# Interface edits in a minibinder against a DUF6378 domain-containing protein

The helical site on this DUF6378 domain-containing protein from Hyphomicrobiales posed a mixed chemical problem. Aromatic and aliphatic side chains shared the surface with arginines, lysines and amides, so a partner had to cover nonpolar groups while leaving polar ones paired or in water.

Target sequence: MMDNAMWTPWGQTEDTFDAPARPADTARVPDSFCDLVLRIPKEKTDVKAAIADDAKRIVSGARRSAYGKPEDNFERIAKFWQAFFENTGRPEANVTAADVSPLMRLMKEARLCETPDHRDSFVDLVGYALTGAEINKVAA

Starting design, a three-helix minibinder of 72 residues: SREQQLKLIDAMKEFVEAQIGNVKAILKEEGPDPDMEQALADLQDALAGLNEAEKDPDATPMQILGIFLSVN

This is the structural model for those sequences.
Amino acid sequence: MMDNAMWTPWGQTEDTFDAPARPADTARVPDSFCDLVLRIPKEKTDVKAAIADDAKRIVSGARRSAYGKPEDNFERIAKFWQAFFENTGRPEANVTAADVSPLMRLMKEARLCETPDHRDSFVDLVGYALTGAEINKVAA
Amino acid sequence: SREQQLKLIDAMKEFVEAQIGNVKAILKEEGPDPDMEQALADLQDALAGLNEAEKDPDATPMQILGIFLSVN
Repeated sequence: MMDNAMWTPWGQTEDTFDAPARPADTARVPDSFCDLVLRIPKEKTDVKAAIADDAKRIVSGARRSAYGKPEDNFERIAKFWQAFFENTGRPEANVTAADVSPLMRLMKEARLCETPDHRDSFVDLVGYALTGAEINKVAA
Repeated sequence: SREQQLKLIDAMKEFVEAQIGNVKAILKEEGPDPDMEQALADLQDALAGLNEAEKDPDATPMQILGIFLSVN
């Protein structure tokens, strides 16, 4: 999503900070035949479930195996952050793979300060938390 | 410094090039997939931005961070 737009850590520079567009337009979840025939209550459209499912799909599916082991990917991200801190006068940062989940989550929170309805930032927050839990070997 | 800026760009290029290779492998193994094709395009755009920043003596660490976040 980089075409015709410059992304910055501070959000879109050309937009006002007006309230995000609402309505809470919920896409209708497709009815299952069983729900209709048995008069089972329809599954409600739920932004919480939709975002959680997207994050899970990203970190668990075939794409996860394409990006290599999470540990290796986080090591590359940690090298980037370490180089960034060295370049900005903070070589004592000593960034490791264990630091990546919190660092990336903070960057997504900064985006949300500027664009509170930025869906991808919510999805990414959840995704980095899930991968962080895996790397830190948190009990299931 | 210019040296530190080039090291930062190189670290980001290493990440992007690894991910480009991985996405291309998926597309080769599994065939066309719109999400993976979009991911490849985004990574290639990031690499192009990094190559431009490498030539630009005025490029800043914040510009490189912006590219990093565009694919992360």

All structures and binding outcomes were computed, and none was tested by experiment. Each mutant was made from, and compared with, the best design so far, called the incumbent.

## K7M

The K7M mutant showed a loss of predicted affinity. Binder Lys7, in helix 1, had only grazed target Glu86, yet with methionine the binder could not be placed reliably. Losing a positive charge near that carboxylate may have mattered, although so faint a contact explained little. The starting design remained the incumbent.

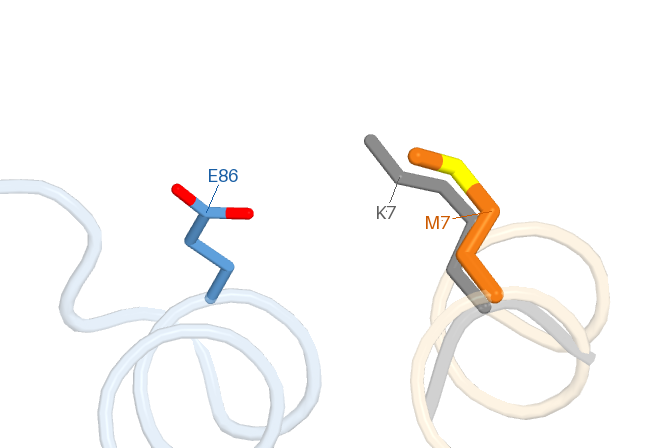
K7M laid onto the earlier pose near target Glu86, with the old side chain gray, the new one orange and target residues blue. Each close-up shows one of several predicted models, with close polar atoms joined by dashes; only those that persist from model to model count as bonds in the text.

## D33N

Bearing D33N, the binder was predicted to bind less strongly. Its loop residue Asp33 had made no steady target contact, and the mutant gave no dependable pose. Replacing a carboxylate with an amide might have weakened longer-range attraction, but the contacts offered no explanation. The edit was dropped.

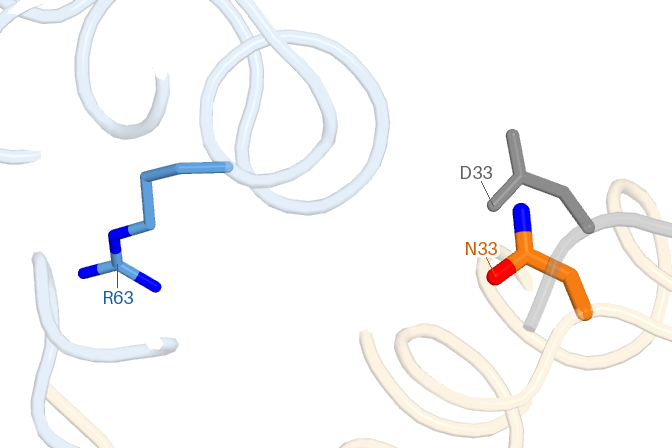
D33N with target Arg63.

## D35Y

The model suggested that D35Y hindered recognition of the target. Binder Asp35, in helix 2, had rested against target Arg63 and formed a salt bridge with it, whereas tyrosine found no steady partner. The pose shifted: binder Phe15 and Leu69 gained nonpolar contacts, but binder Gln4 left target Glu86 and Asn87, and binder Leu8 left target Phe84. An acid probably suited the arginine better than a neutral ring did, and aspartate was retained.

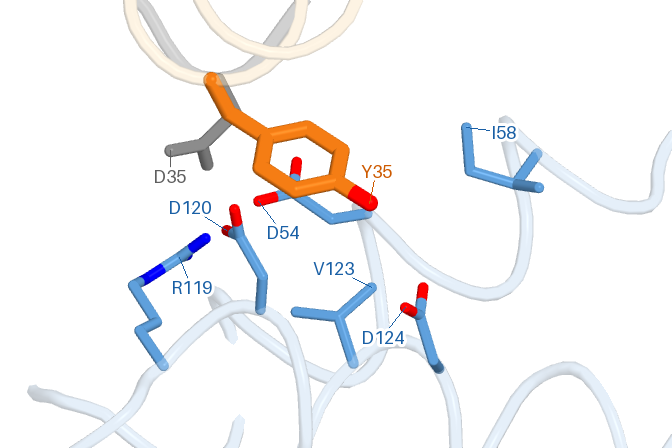
D35Y with the old binder laid onto the new pose, showing target Asp54, Ile58, Arg119, Asp120, Val123 and Asp124.

## F68Y/L69E

Carrying F68Y/L69E, the binder was severely impaired in predicted binding relative to the incumbent. In its helix 3, Phe68 had nestled among target Ile77, Phe80, Trp81 and Met104, while Leu69 met target Met107. No reliable complex emerged for the mutant. Burying a hydroxyl or a carboxylate on this nonpolar surface was probably costly, though the two effects could not be separated. Neither edit was kept.

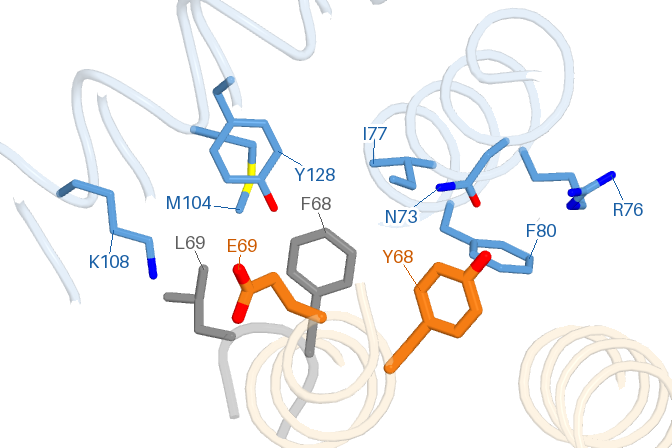
F68Y/L69E with target Asn73, Arg76, Ile77, Phe80, Met104, Lys108 and Tyr128.

## L65G

L65G was expected to leave the binder binding far less tightly. Binder Leu65, in helix 3, had lain against the rings of target Phe80, Trp81 and Phe84, and the glycine mutant had no well-defined placement. Glycine removed the side chain covering this aromatic cluster and may also have loosened the helix. Leucine stayed.

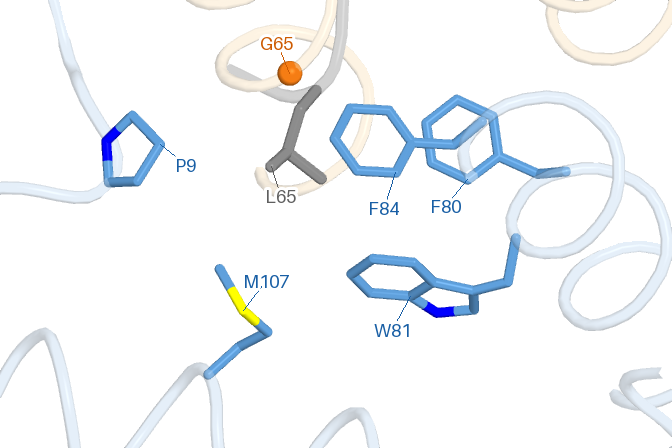
L65G laid onto the earlier pose, with target Pro9, Phe80, Trp81, Phe84 and Met107.

## I26F/D35E

The I26F/D35E mutant showed a large gain in predicted affinity. In binder helix 1, Ile26 had touched only target Ala66, whereas phenylalanine also covered target Ala62 and Arg63. In binder helix 2, Glu35 preserved the packing and salt bridge with target Arg63 and added a bridge to target Arg57. Hydrogen bonds from binder Gln19 to target Asn73 and from binder Asn22 to the backbone of target Ala66 were lost.

The broader ring and the longer acid plausibly reached more of this arginine-bearing patch, but neither edit could be credited alone. The double mutant became the incumbent.

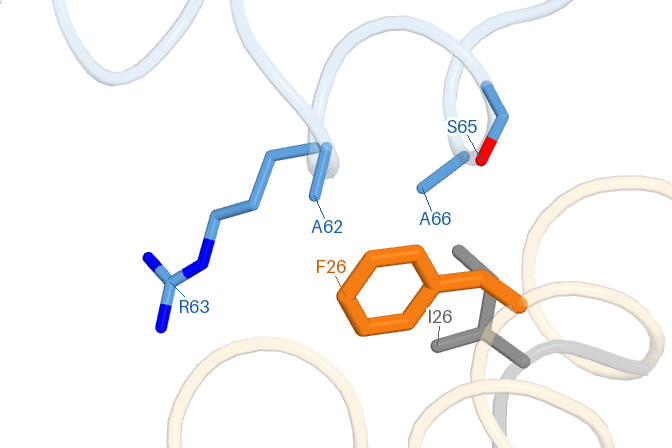
I26F with target Ala62, Arg63, Ser65 and Ala66.

## N72L

With N72L, the binder was computed to bind much less strongly. Its C-terminal Asn72 had formed hydrogen bonds through its backbone to target Lys108 and Tyr128, and the mutant could not be positioned with confidence. Because leucine has the same backbone groups, the effect was presumably indirect, perhaps through the seating of the chain end. The edit was discarded.

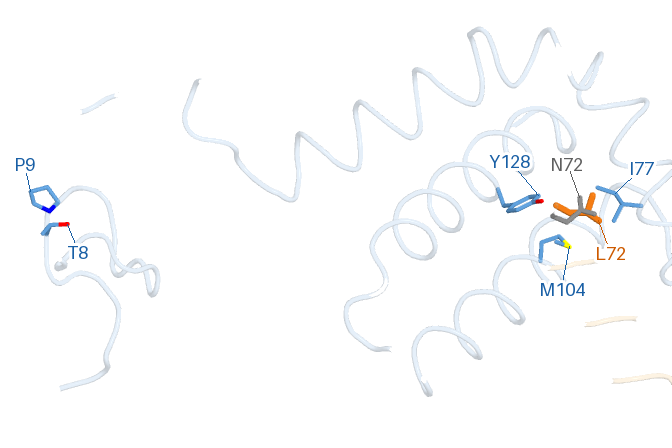
N72L with target Thr8, Pro9, Ile77, Met104 and Tyr128.

## D45E

The model indicated that D45E had little effect on recognition. Neither acid at this position in binder helix 2 held a steady target contact, so the extra methylene apparently had nothing to engage. The incumbent stood.

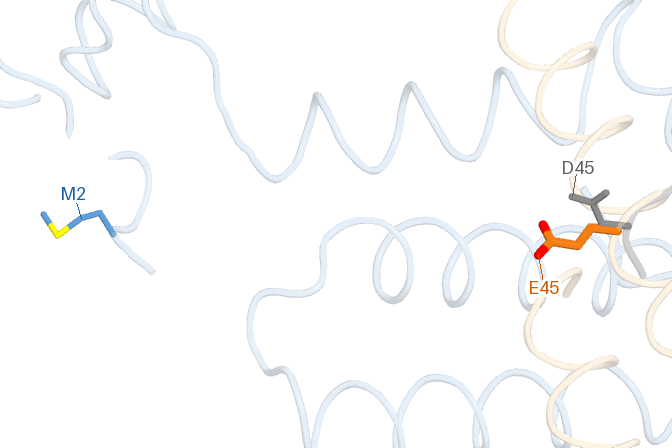
D45E with target Met2.

## Q5K

Relative to the incumbent, the binder carrying Q5K was impaired in predicted binding. Binder Gln5, in helix 1, had formed a hydrogen bond to target Asn87, which lysine merely brushed. Binder Gln4 and Leu8 gained contacts with the same asparagine without making up the difference. A long cationic side chain may have suited this edge less well than a neutral polar one. The edit was not kept.

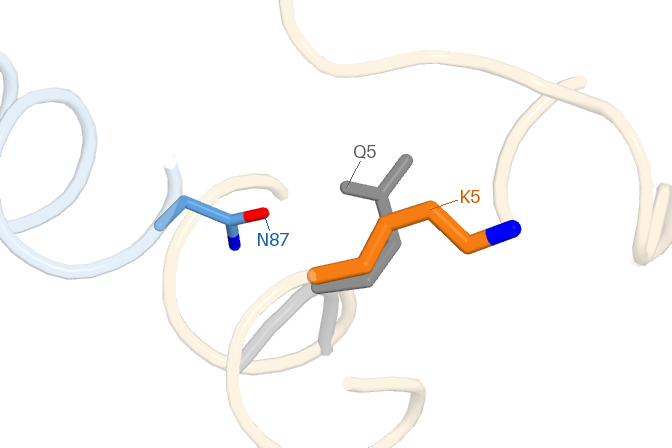
Q5K with target Asn87.

## M12A

By prediction, M12A left the binder binding more tightly. Both methionine and alanine at this position in binder helix 1 lay against target Phe80. With alanine, binder Ala11 also reached that ring, the backbone of binder Gln4 formed a hydrogen bond to target Asn87, and binder Asn72 met target Met104. In exchange, binder Gln5 lost its hydrogen bond, and binder Asn22 and Phe26 withdrew from target Ala66 and Ala62, respectively. The smaller side chain may have let the helix settle closer to the ring. This mutant became the incumbent.

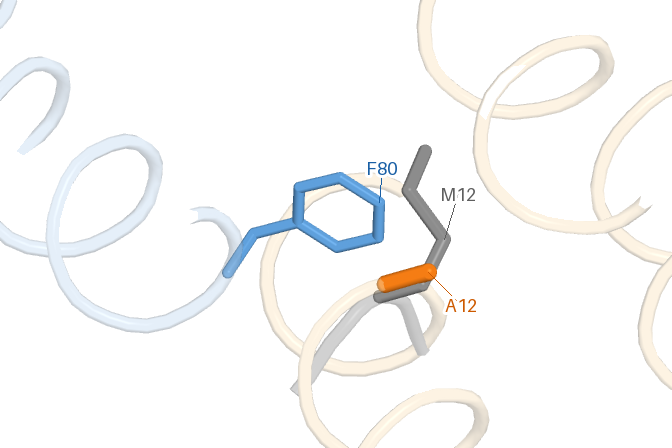
M12A with target Phe80.

## A11G

The A11G mutant lost predicted affinity. The methyl group of binder Ala11, in helix 1, had sat against target Lys79 and Phe80, while glycine scarcely reached the latter. The hydrogen bond to target Asn87 also passed from binder Gln4 back to Gln5. Reduced packing and the low helix propensity of glycine were both plausible causes, and alanine was retained.

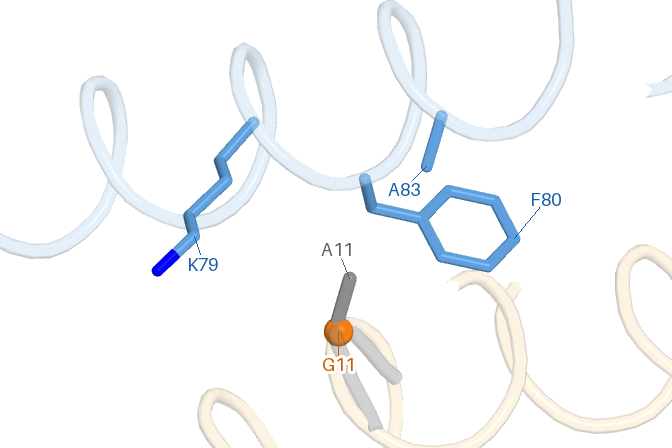
A11G with target Lys79, Phe80 and Ala83.

## A11K

Bearing A11K, the binder bound with about the same modelled strength. Its new lysine maintained the packing against target Lys79 and Phe80, although binder Glu14 lost its salt bridge to target Lys79. Taken with the glycine result, this suggested that the position needed a helix-compatible side chain with some aliphatic surface, of which a methyl was enough. The incumbent kept alanine.

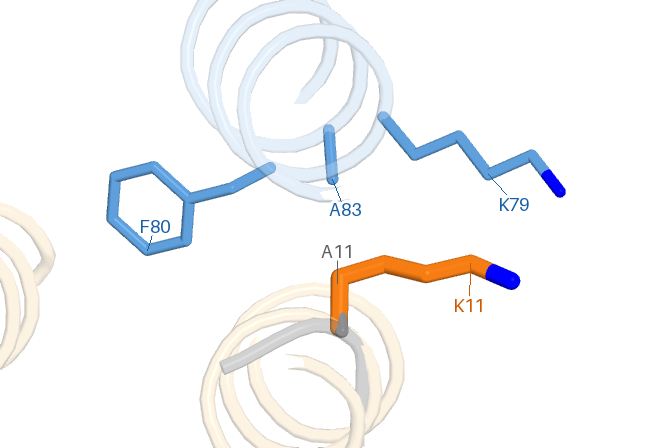
A11K with target Lys79, Phe80 and Ala83.

## S70T

According to the model, S70T did not appreciably affect recognition. Binder Ser70, in helix 3, had skimmed target Asp3, Asn4 and Trp7, and threonine made similarly faint contacts with target Met6 through Pro9. The added methyl evidently found no firm seat, and the edit was not carried forward.

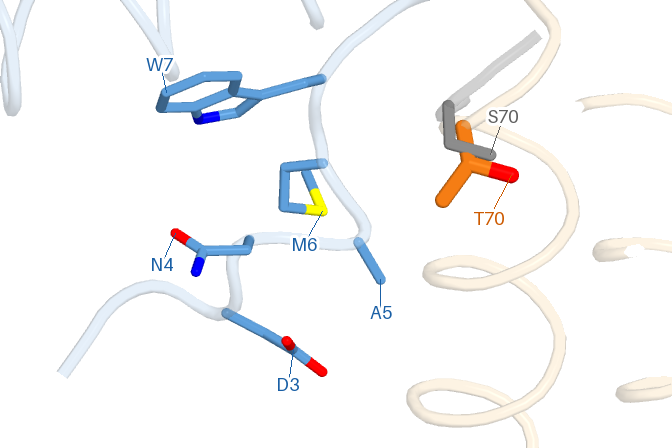
S70T with target Asp3, Asn4, Ala5, Met6 and Trp7.

## I67M

Carrying I67M, the binder was essentially unchanged in predicted binding. Although binder position 67 lay in helix 3 between interface residues, neither isoleucine nor methionine engaged the target steadily, which probably accounted for the tolerance. Isoleucine stayed.

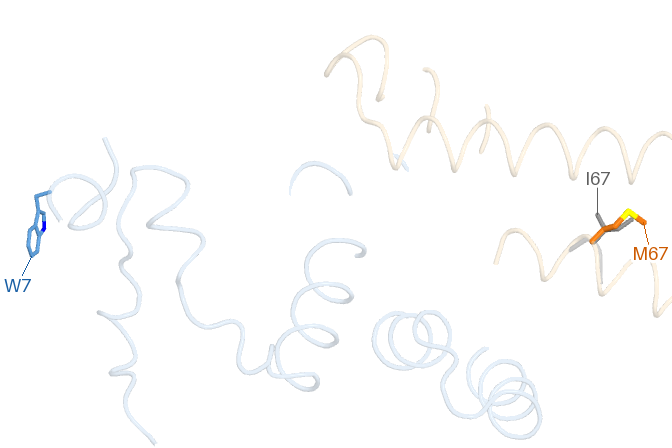
I67M with target Trp7.

## Q4Y

Q4Y was expected to leave the binder binding about as tightly. Binder Gln4, early in helix 1, had made hydrogen bonds to the backbone of target Glu86 and, through its own backbone, to target Asn87. Tyrosine kept only the packing against that asparagine, but binder Gln5 regained its hydrogen bond there, possibly in compensation. The incumbent was unchanged.

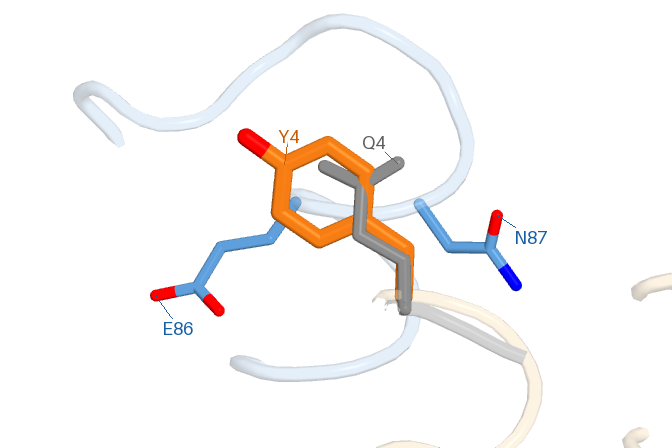
Q4Y with target Glu86 and Asn87.

## Q5S/D42S

The Q5S/D42S mutant was roughly at parity in predicted affinity. In this incumbent, Gln5 of helix 1 only grazed target Asn87, and serine did likewise. In binder helix 2, Asp42 had a marginal contact with target Met2 that serine lacked. Neither position seemed to have much to lose, and neither edit was adopted.

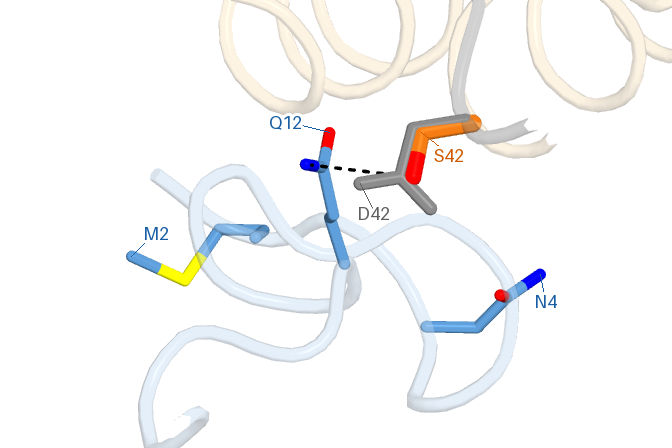
D42S with target Met2, Asn4 and Gln12.

## F15N

With F15N, the binder was predicted to bind more strongly. Binder Phe15, in helix 1, had pressed against target Arg76 and Ile77, whereas asparagine only lightly touched these and target Asn73. The pose shifted, restoring the hydrogen bond from binder Gln5 to target Asn87 and the contact of binder Asn22 with target Ala66. Binder Gln4 lost its backbone hydrogen bond to target Asn87, and binder Gln19 and Asn72 parted from target Tyr67 and Met104, respectively.

A small amide may have fitted this partly polar patch more easily than a bulky ring, although the contacts did not clearly explain the gain. The mutant became the incumbent.

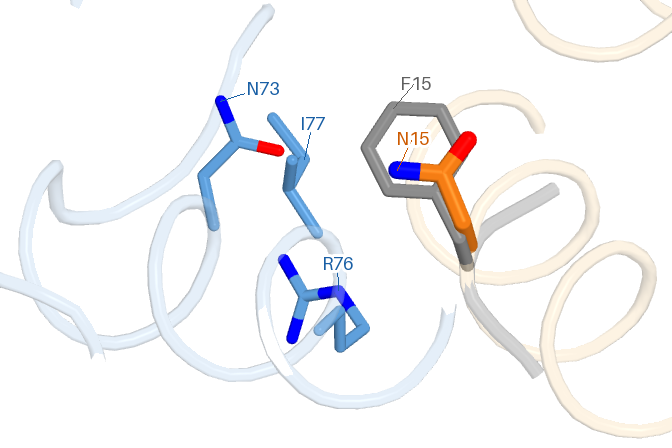
F15N with target Asn73, Arg76 and Ile77.

## N72L in the F15N background

The model suggested that N72L greatly hindered recognition in this background too. Leucine at the binder's C terminus lay against target Ile77 and Met104 and kept the backbone hydrogen bond to target Lys108, but lost the one to target Tyr128. Binder Phe68 also lost contact with target Ile77, and new hydrogen bonds from binder Asn15 and Gln19 did not compensate. Leucine may have drawn the chain end into the nonpolar patch, disturbing both its polar anchoring and the nearby phenylalanine. Asparagine was retained.

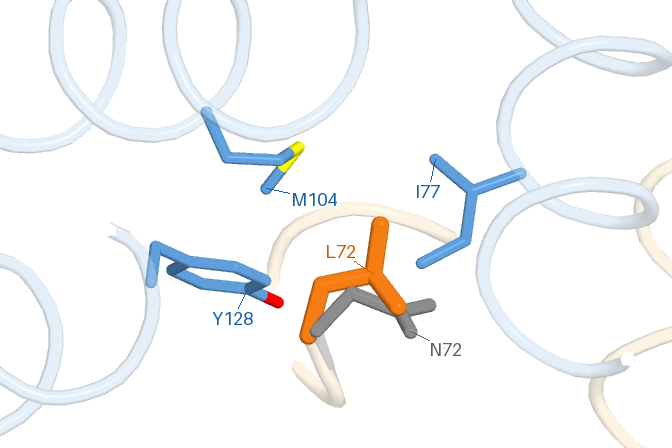
N72L with target Ile77, Met104 and Tyr128.

## M12A/F15N/I26F/D35E

The best design overall carried M12A/F15N/I26F/D35E. It ranked far above the start in predicted binding, and its interface was modelled with confidence.

Final sequence: SREQQLKLIDAAKENVEAQIGNVKAFLKEEGPDPEMEQALADLQDALAGLNEAEKDPDATPMQILGIFLSVN

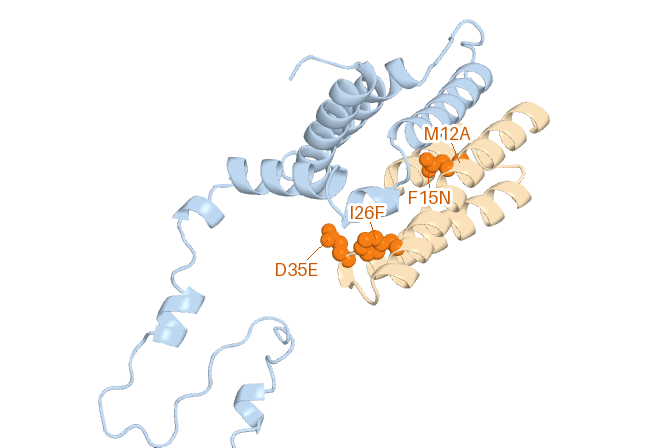
The whole final complex, with the target pale blue, the binder pale orange and the side chains that differ from the start as orange spheres.

The predictions favored a hydrophobic face on binder helix 3. Its Pro61, Met62, Leu65, Phe68 and Leu69 together covered target Ile77, Phe80, Trp81, Phe84, Met104 and Met107, and the backbone of its terminal Asn72 held target Lys108 and Tyr128. At target Arg57 and Arg63, the favored combination was an aromatic ring at binder position 26 with glutamate at 35. Binder Asp33 also bridged to target Arg63 in the final complex.

Along the middle of binder helix 1, smaller side chains were favored: alanine at 12, at least a methyl at 11, and asparagine over phenylalanine at 15. Nearby, binder Leu8 covered target Phe80, Ala83 and Phe84, while binder Lys7 and Glu14 paired with target Glu86 and Lys79, respectively. Binder positions 4, 42, 45, 67 and 70 tolerated the edits tried. The predictions argued against glycine at binder position 11 or 65, removal of charge at 7, 33 or 35, lysine at 5, the paired polar replacements at 68 and 69, and leucine at the C terminus.